Nanobody variants against nurse shark liver fatty acid-binding protein

A lysine on a helix of the target, liver fatty acid-binding protein from Ginglymostoma cirratum, marks this site: the starting nanobody surrounds it with aromatic rings and a glutamate. All structures and effects on binding here are computed, not measured.

Target sequence: VEAFLGSWKLQKSHNFDEYMKNLDVSLAQRKVATTVKPKTIISLDGDVITIKTESTFKSTNIQFKLAEEFDETTADNRTTKTTVKLENGKLVQTQRWDGKETTLVRELQDGKLILTCTMGDVVCTREYVREQ

Starting nanobody: EVQLVESGGGLVQPGGSLRLSCAASGFTFRTSDGIGWVRRAPGKGEELVAYIWPSEGITWYADSVKGRFTISADISKNTAYLQMNSLRVEDTAVYYCARARMDDKGNGWLEYWGQGTLVTVSS

The two are predicted to dock like this:
Amino acid sequence: VEAFLGSWKLQKSHNFDEYMKNLDVSLAQRKVATTVKPKTIISLDGDVITIKTESTFKSTNIQFKLAEEFDETTADNRTTKTTVKLENGKLVQTQRWDGKETTLVRELQDGKLILTCTMGDVVCTREYVREQ
Amino acid sequence: EVQLVESGGGLVQPGGSLRLSCAASGFTFRTSDGIGWVRRAPGKGEELVAYIWPSEGITWYADSVKGRFTISADISKNTAYLQMNSLRVEDTAVYYCARARMDDKGNGWLEYWGQGTLVTVSS
């Protein structure tokens, strides 16, 4: 978990519009969301992990312990049952709501934070660089 | 090279109105571009308050301003506007406009900020 800690800024995004479409996000919100470049700040206090995502459009702040389910209100206003696990060095976040499921997998590659979002057969990647 | 020049701010009483303008310099707005208004209040982060995407006929407003603010663009004058009605003290901020771009893979970003224009709502 320590390797993920810090401030990360979105550099590149692939297929994010299609991912949001699969989440039933409105066209207007998708246009706005694709134009902003959020920061993700990951911190640890004891065994509680905080992932804060900040942008001019929306900001979110989730706090959790690994493998313990919690209620999450997402940036697109879904209320999900969410679990985050550390698997093979990756942070695997699973969101479930209304009989649906999406996963958000965070991993480190070449000093970048790679977020892979999957909903059904749609796969989105978002690349973040460490901010100094 | 590319600049956005905001104007139209000032001091106004609660309930009043102001019209902000954003003039593009060094480039021309296209109907395929998005245009957004972002505000920054003292001690607060930035908030996108309004967004227009002319080619799609799309506007978007933050809940905090919906029903009170209207964004528009006059592409022929290379200018965008924000009509702000029923102003409240919490609308006090520096207002910036930005051009929103998107590549052919759906990656978007906001570009080109000017100095902003100050709106003060005070009785």

Numbering runs sequentially along each chain, not by an antibody scheme. The lysine is target Lys31, met by binder Tyr51, Trp53 and Glu56 of CDR2. CDR3 reaches target Ser13 on a strand and target Thr34, Thr35 and Lys37 around the helix end. Each trial makes substitutions in the best binder so far, the template, and is compared with it.

Trial 1 combines W53I and N107G, and is expected to reduce affinity. In the template, Trp53 lies against target Lys31, and Asn107 hydrogen-bonds to the backbone of target Ser13. Losing the ring or the amide could matter, but the variant cannot be placed reliably, so its contacts are unknown.

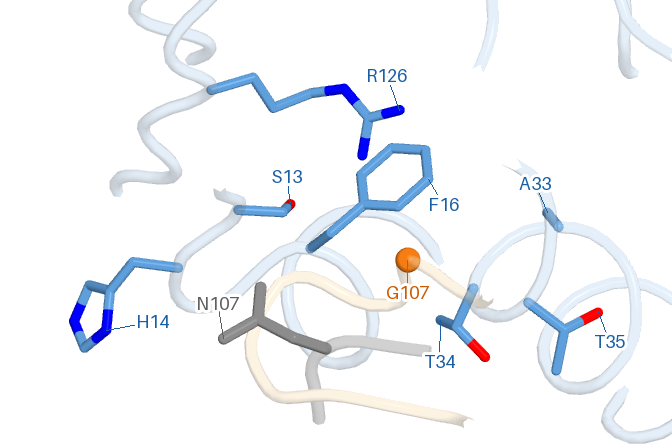
N107G overlaid on the template's pose near target Ser13 and Thr34, with the old side chain gray, the new orange and target residues blue. In every panel, a dashed line is a polar contact in that particular model; the text follows the consensus of the predictions, so the two can differ.

Trial 2 introduces K105N, W109Q and L110Q, which together are expected to enhance affinity. Binder Lys105 only grazes target His14 and Asn15, whereas Asn105 hydrogen-bonds to the backbone of target Gln11 and Ser13 and rests against target Lys12. Both glutamines give up backbone bonds to target Thr35, while binder Asp103 gains a salt bridge with target Lys37. Closer pairing with the strand may explain the gain, though no substitution is isolated. All three enter the template.

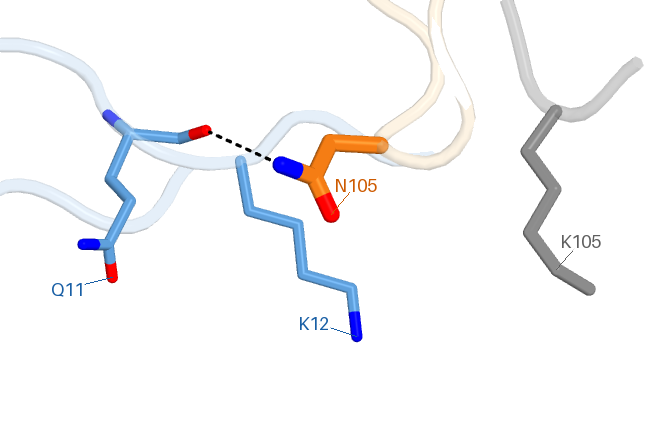
K105N beside target Gln11 and Lys12, with the old binder overlaid on the new pose.

Trial 3, with W53I, M102L and N105D, is expected to reduce affinity greatly. It removes the binder ring covering target Lys31 and Val32, replaces a methionine with no stable contact, and puts a charge beside the strand. No dependable pose emerges to show which change is responsible.

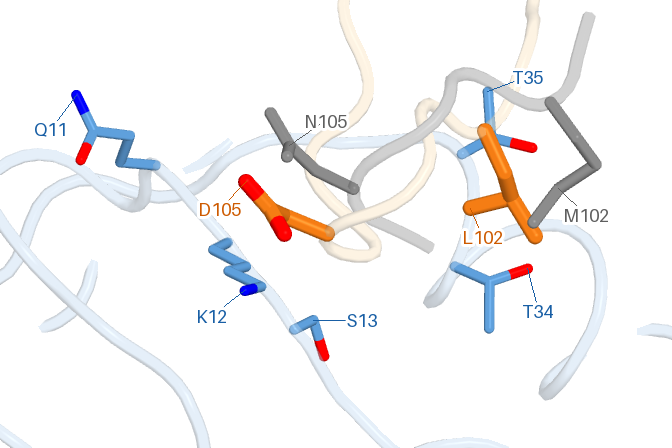
N105D and M102L overlaid on the template's pose near target Gln11, Ser13 and Thr34.

Trial 4 pairs M102S with N105D, and is expected to enhance affinity greatly. Unlike the methionine, binder Ser102 hydrogen-bonds to the backbone of target Lys31. Binder Asp105 moves along the strand to bond with target Ser13, His14, Asn15 and Phe16, and binder Asp104 pairs its backbone with target Asp17 despite their like charges. Short polar side chains suit exposed backbone, and this network plausibly outweighs the loss of the salt bridge to target Lys37. Since trial 3 also contains N105D, the accompanying changes evidently matter. Both substitutions are carried forward.

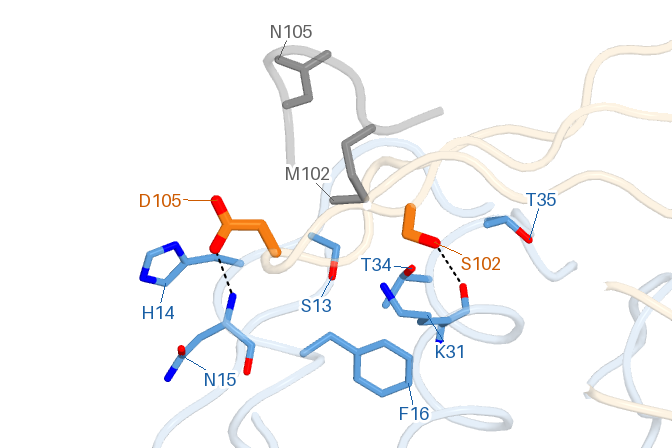
N105D and M102S with target Ser13 to Phe16 and Lys31, the old binder overlaid on the new pose.

Trial 5 makes W53I, G106N and N107G, a set expected to reduce affinity sharply. Binder Gly106 sits lightly between the target's strand and helix, where an asparagine may not fit, and the Trp53 ring and Asn107 amide disappear too. The variant's placement is uncertain, so crowding is only a guess.

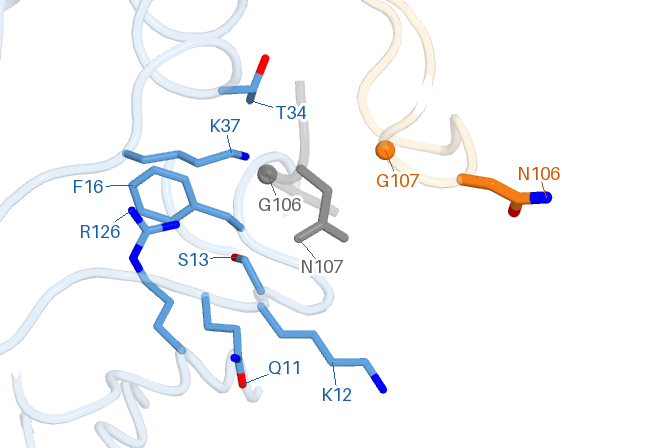
N107G and G106N overlaid on the template's pose near target Ser13, Phe16 and Arg126.

In trial 6, G106Y and N107G are expected to reduce affinity by a wide margin. Binder Tyr106 merely brushes the strand despite its size, and Gly107 cannot reproduce the asparagine's hydrogen bond to target Ser13. Binder Asp104 also parts from target Asp17, suggesting a disturbance along the loop.

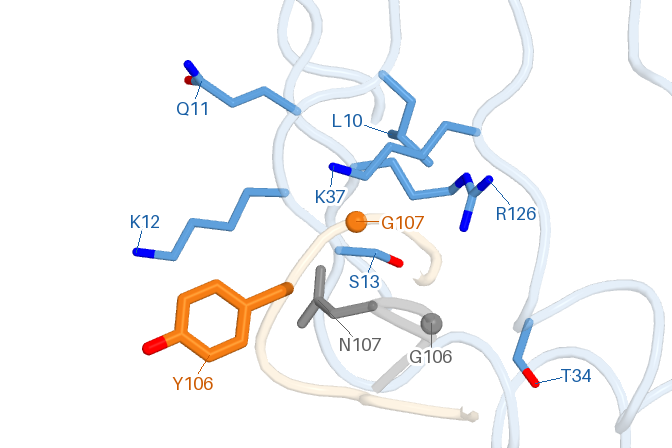
N107G and G106Y beside target Leu10 to Ser13.

Trial 7 tests A100H with G108Y and is expected to reduce affinity greatly. Binder Gly108 uses its backbone to bond with target Thr34 and Lys37; Tyr108 holds no lasting contact, and the pose shifts. Binder His100 presses more closely on target Thr35 than alanine does, apparently without compensating.

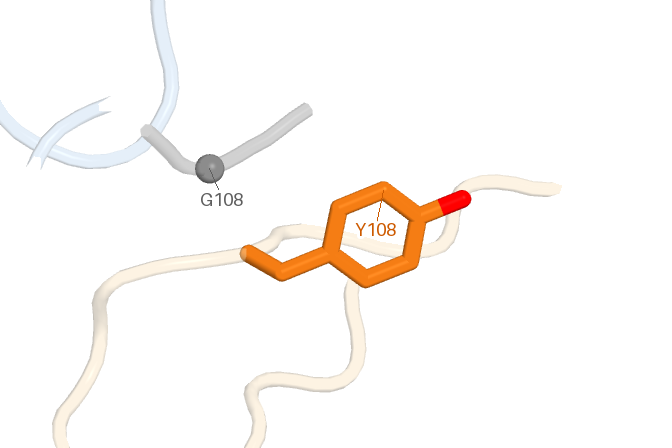
G108Y with the old binder overlaid on the new pose and no target residue near enough to draw.

Trial 8, S32D with G108Y, is expected to reduce affinity. Here binder Tyr108 hydrogen-bonds to target Lys31 and lies against target Thr34 and Thr35, but the glycine's backbone bonds are gone. Binder Asp32 forms no salt bridge with target Lys31, which the serine just touches. The ring's contacts seem a poor trade for backbone pairing.

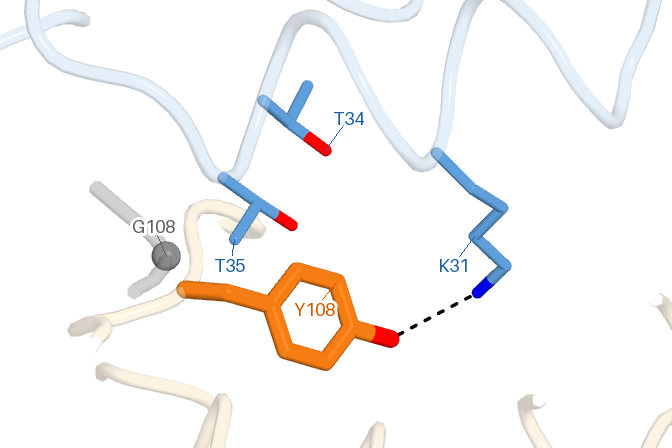
G108Y among target Lys31, Thr34 and Thr35.

Trial 9 brings A100V and N107G, and a large reduction in affinity is expected. Binder Val100 settles against target Thr35, while Gly107 bonds to the backbone of target Thr34 instead of holding Ser13. Binder Asp104 again loses target Asp17. Added contact with the helix appears not to replace an anchor on the strand.

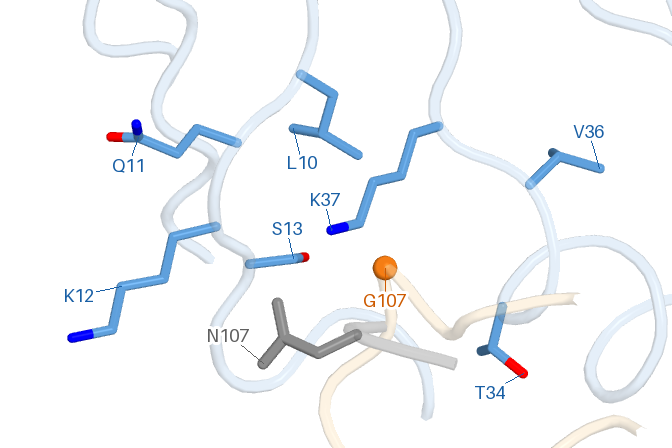
N107G with target Ser13, Thr34 and Lys37.

In trial 10, T31Q, D104G and N107T are expected to reduce affinity strongly. Binder position 31 stays out of contact. Binder Gly104 removes the like charge beside target Asp17 and keeps the backbone bond, which looks favorable. However, binder Thr107 touches target Lys12 and Ser13 without the asparagine's hydrogen bond, and binder Gly108 releases target Lys37. These losses, or a more flexible loop, may dominate.

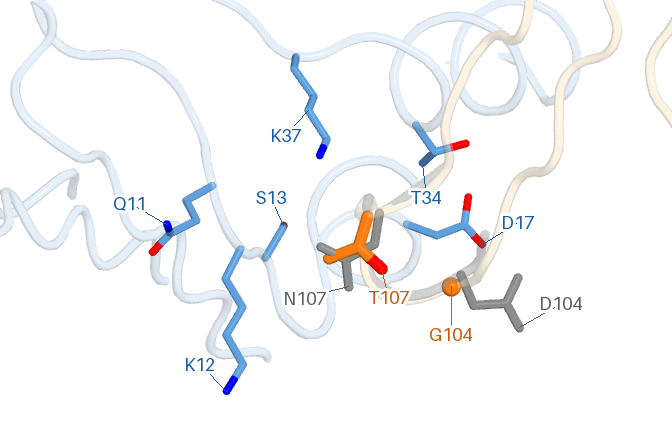
N107T and D104G near target Lys12, Ser13 and Asp17.

Trial 11 combines W53I, N107G and Q109W, and is expected to reduce affinity greatly. Binder Ile53 still reaches target Lys31 but not Val32, and binder Gly107 leaves target Ser13. Binder Trp109, like the glutamine before it, only skims the surface, so its bulk seems to offer little in return.

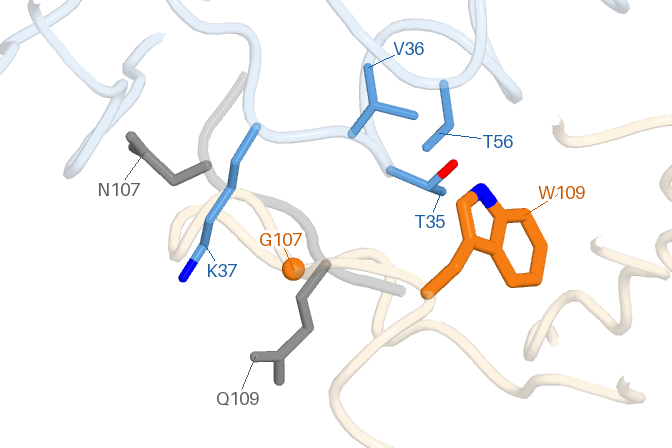
N107G and Q109W near target Thr35 to Lys37 and Thr56, the old binder overlaid on the new pose.

With T59Y and N107K, trial 12 is expected to reduce affinity steeply. Binder position 59 remains at the fringe of target Ala28. Binder Lys107 finds no stable partner, and Asp105 loses backbone bonds to target Ser13 and His14. The lysine is the likelier cause, being long and positive near target Lys12 and Lys37.

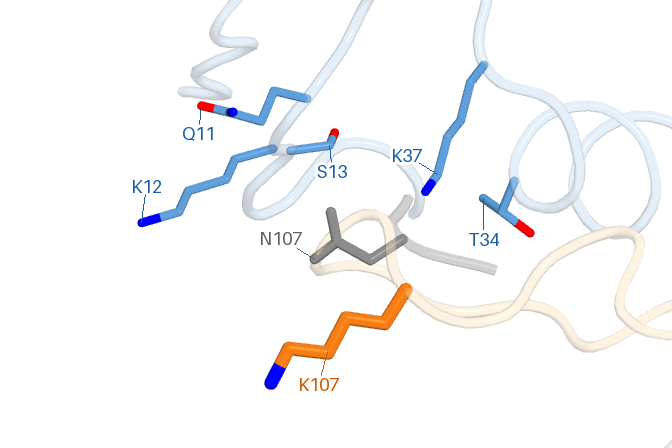
N107K with target Lys12, Ser13 and Lys37.

Trial 13 makes D105T and G108N, which are expected to reduce affinity greatly. The aspartate's network dwindles to a faint contact between binder Thr105 and target Ser13. Binder Asn108 hydrogen-bonds to target Thr34 and Thr35 but lacks the glycine's backbone bonds. Either loss could account for the result.

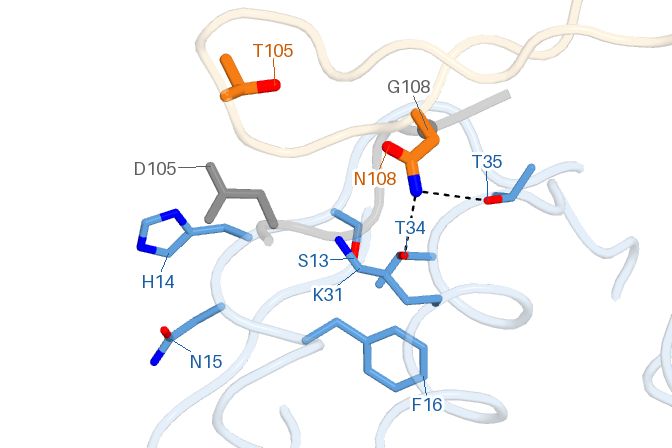
G108N and D105T near target Ser13, His14, Thr34 and Thr35.

For trial 14, with D104S, D105K and Q110R, much lower affinity is expected. The template's Asp105 grips the target around His14, and its Gln110 hydrogen-bonds to target Thr35. A more positive loop may be unwelcome on this lysine-bearing surface, but the modelled complex is too uncertain to confirm that.

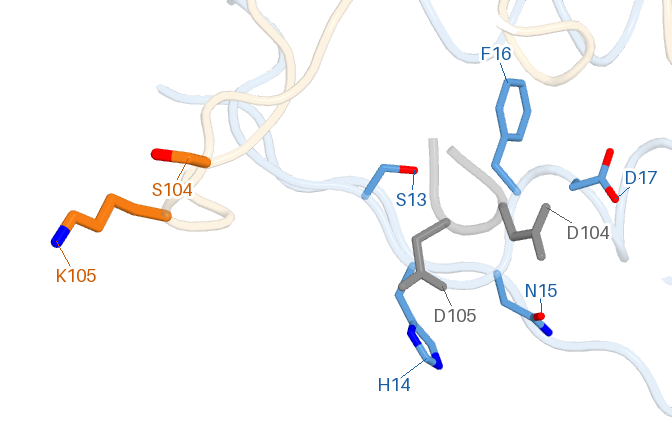
D105K and D104S overlaid on the template's pose beside target Ser13 to Asp17.

Trial 15 introduces D103S, D105N and Q109L, and is expected to reduce affinity sharply. Binder Ser103 loses a backbone bond to target Thr34, and binder Asn105 retains only a light touch on target Ser13, although binder Leu109 gains packing at the helix end. Asparagine at 105 is part of the gain in trial 2, so it may suit that earlier loop arrangement better than this one.

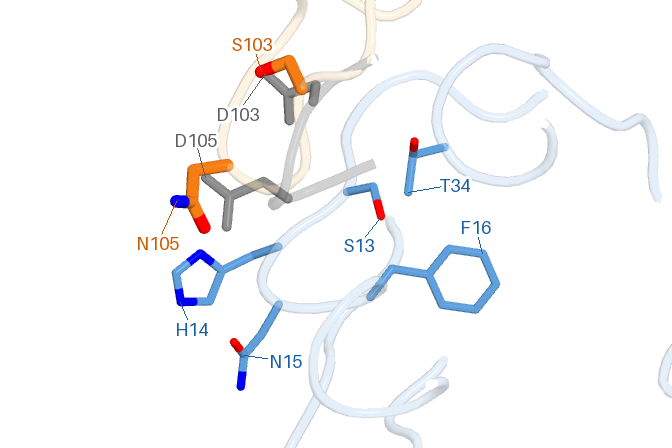
D105N and D103S with target Ser13 to Phe16 and Thr34.

In trial 16, R101S and G108Y are expected to reduce affinity greatly. Binder Ser101 gives up a marginal contact with target Thr35. Binder Tyr108 lies along the helix and keeps the backbone bond to target Thr34, but not the bond to Lys37, while binder Trp60 loses target Ala28 and Gln29. Accommodating the ring may cost packing elsewhere.

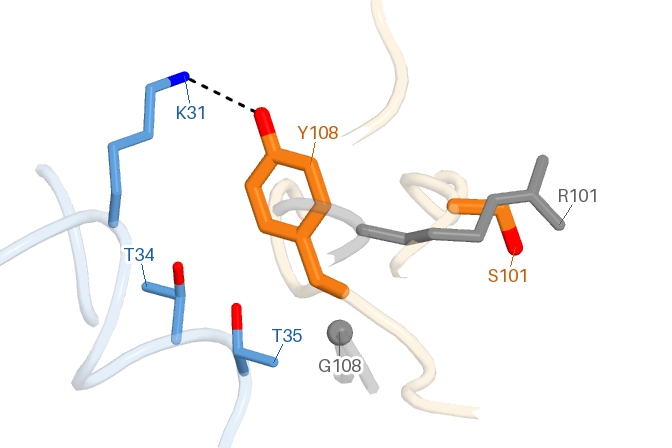
G108Y and R101S beside target Lys31, Thr34 and Thr35.

The best-ranked design comes from trial 4. It differs from the start by M102S, K105D, W109Q and L110Q, with much higher predicted affinity and a confidently modelled interface.

Final nanobody: EVQLVESGGGLVQPGGSLRLSCAASGFTFRTSDGIGWVRRAPGKGEELVAYIWPSEGITWYADSVKGRFTISADISKNTAYLQMNSLRVEDTAVYYCARARSDDDGNGQQEYWGQGTLVTVSS

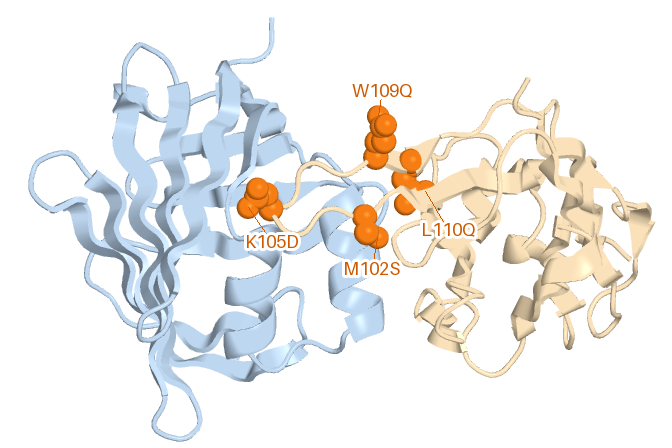
The final complex, with the target pale blue, the binder pale orange and side chains that differ from the start as orange spheres.

The predictions favor a binder that covers the target's helix with hydrophobic side chains. Binder Trp53, Ile58 and Trp60 pack along the stretch from target Leu27 to Val32, binder Glu56 pairs with target Lys31, and framework Leu48 meets target Thr56 and Phe57. Of these binder positions only 53 is varied, and every design with isoleucine there ranks lower.

In CDR3, they favor small or polar residues that hydrogen-bond largely to the target's backbone: serine at binder 102 for target Lys31, aspartate at 105 for target Ser13 to Phe16, asparagine at 107 for target Ser13, and glycine at 108 for target Thr34 and Lys37. Binder Gln110 adds a bond to target Thr35. They disfavor replacing binder Asn107, adding side chains at 106 or 108, putting lysine at 105 or 107, and trading backbone bonds for extra packing on target Thr35. Because substitutions always come in groups, each of these preferences is an inference.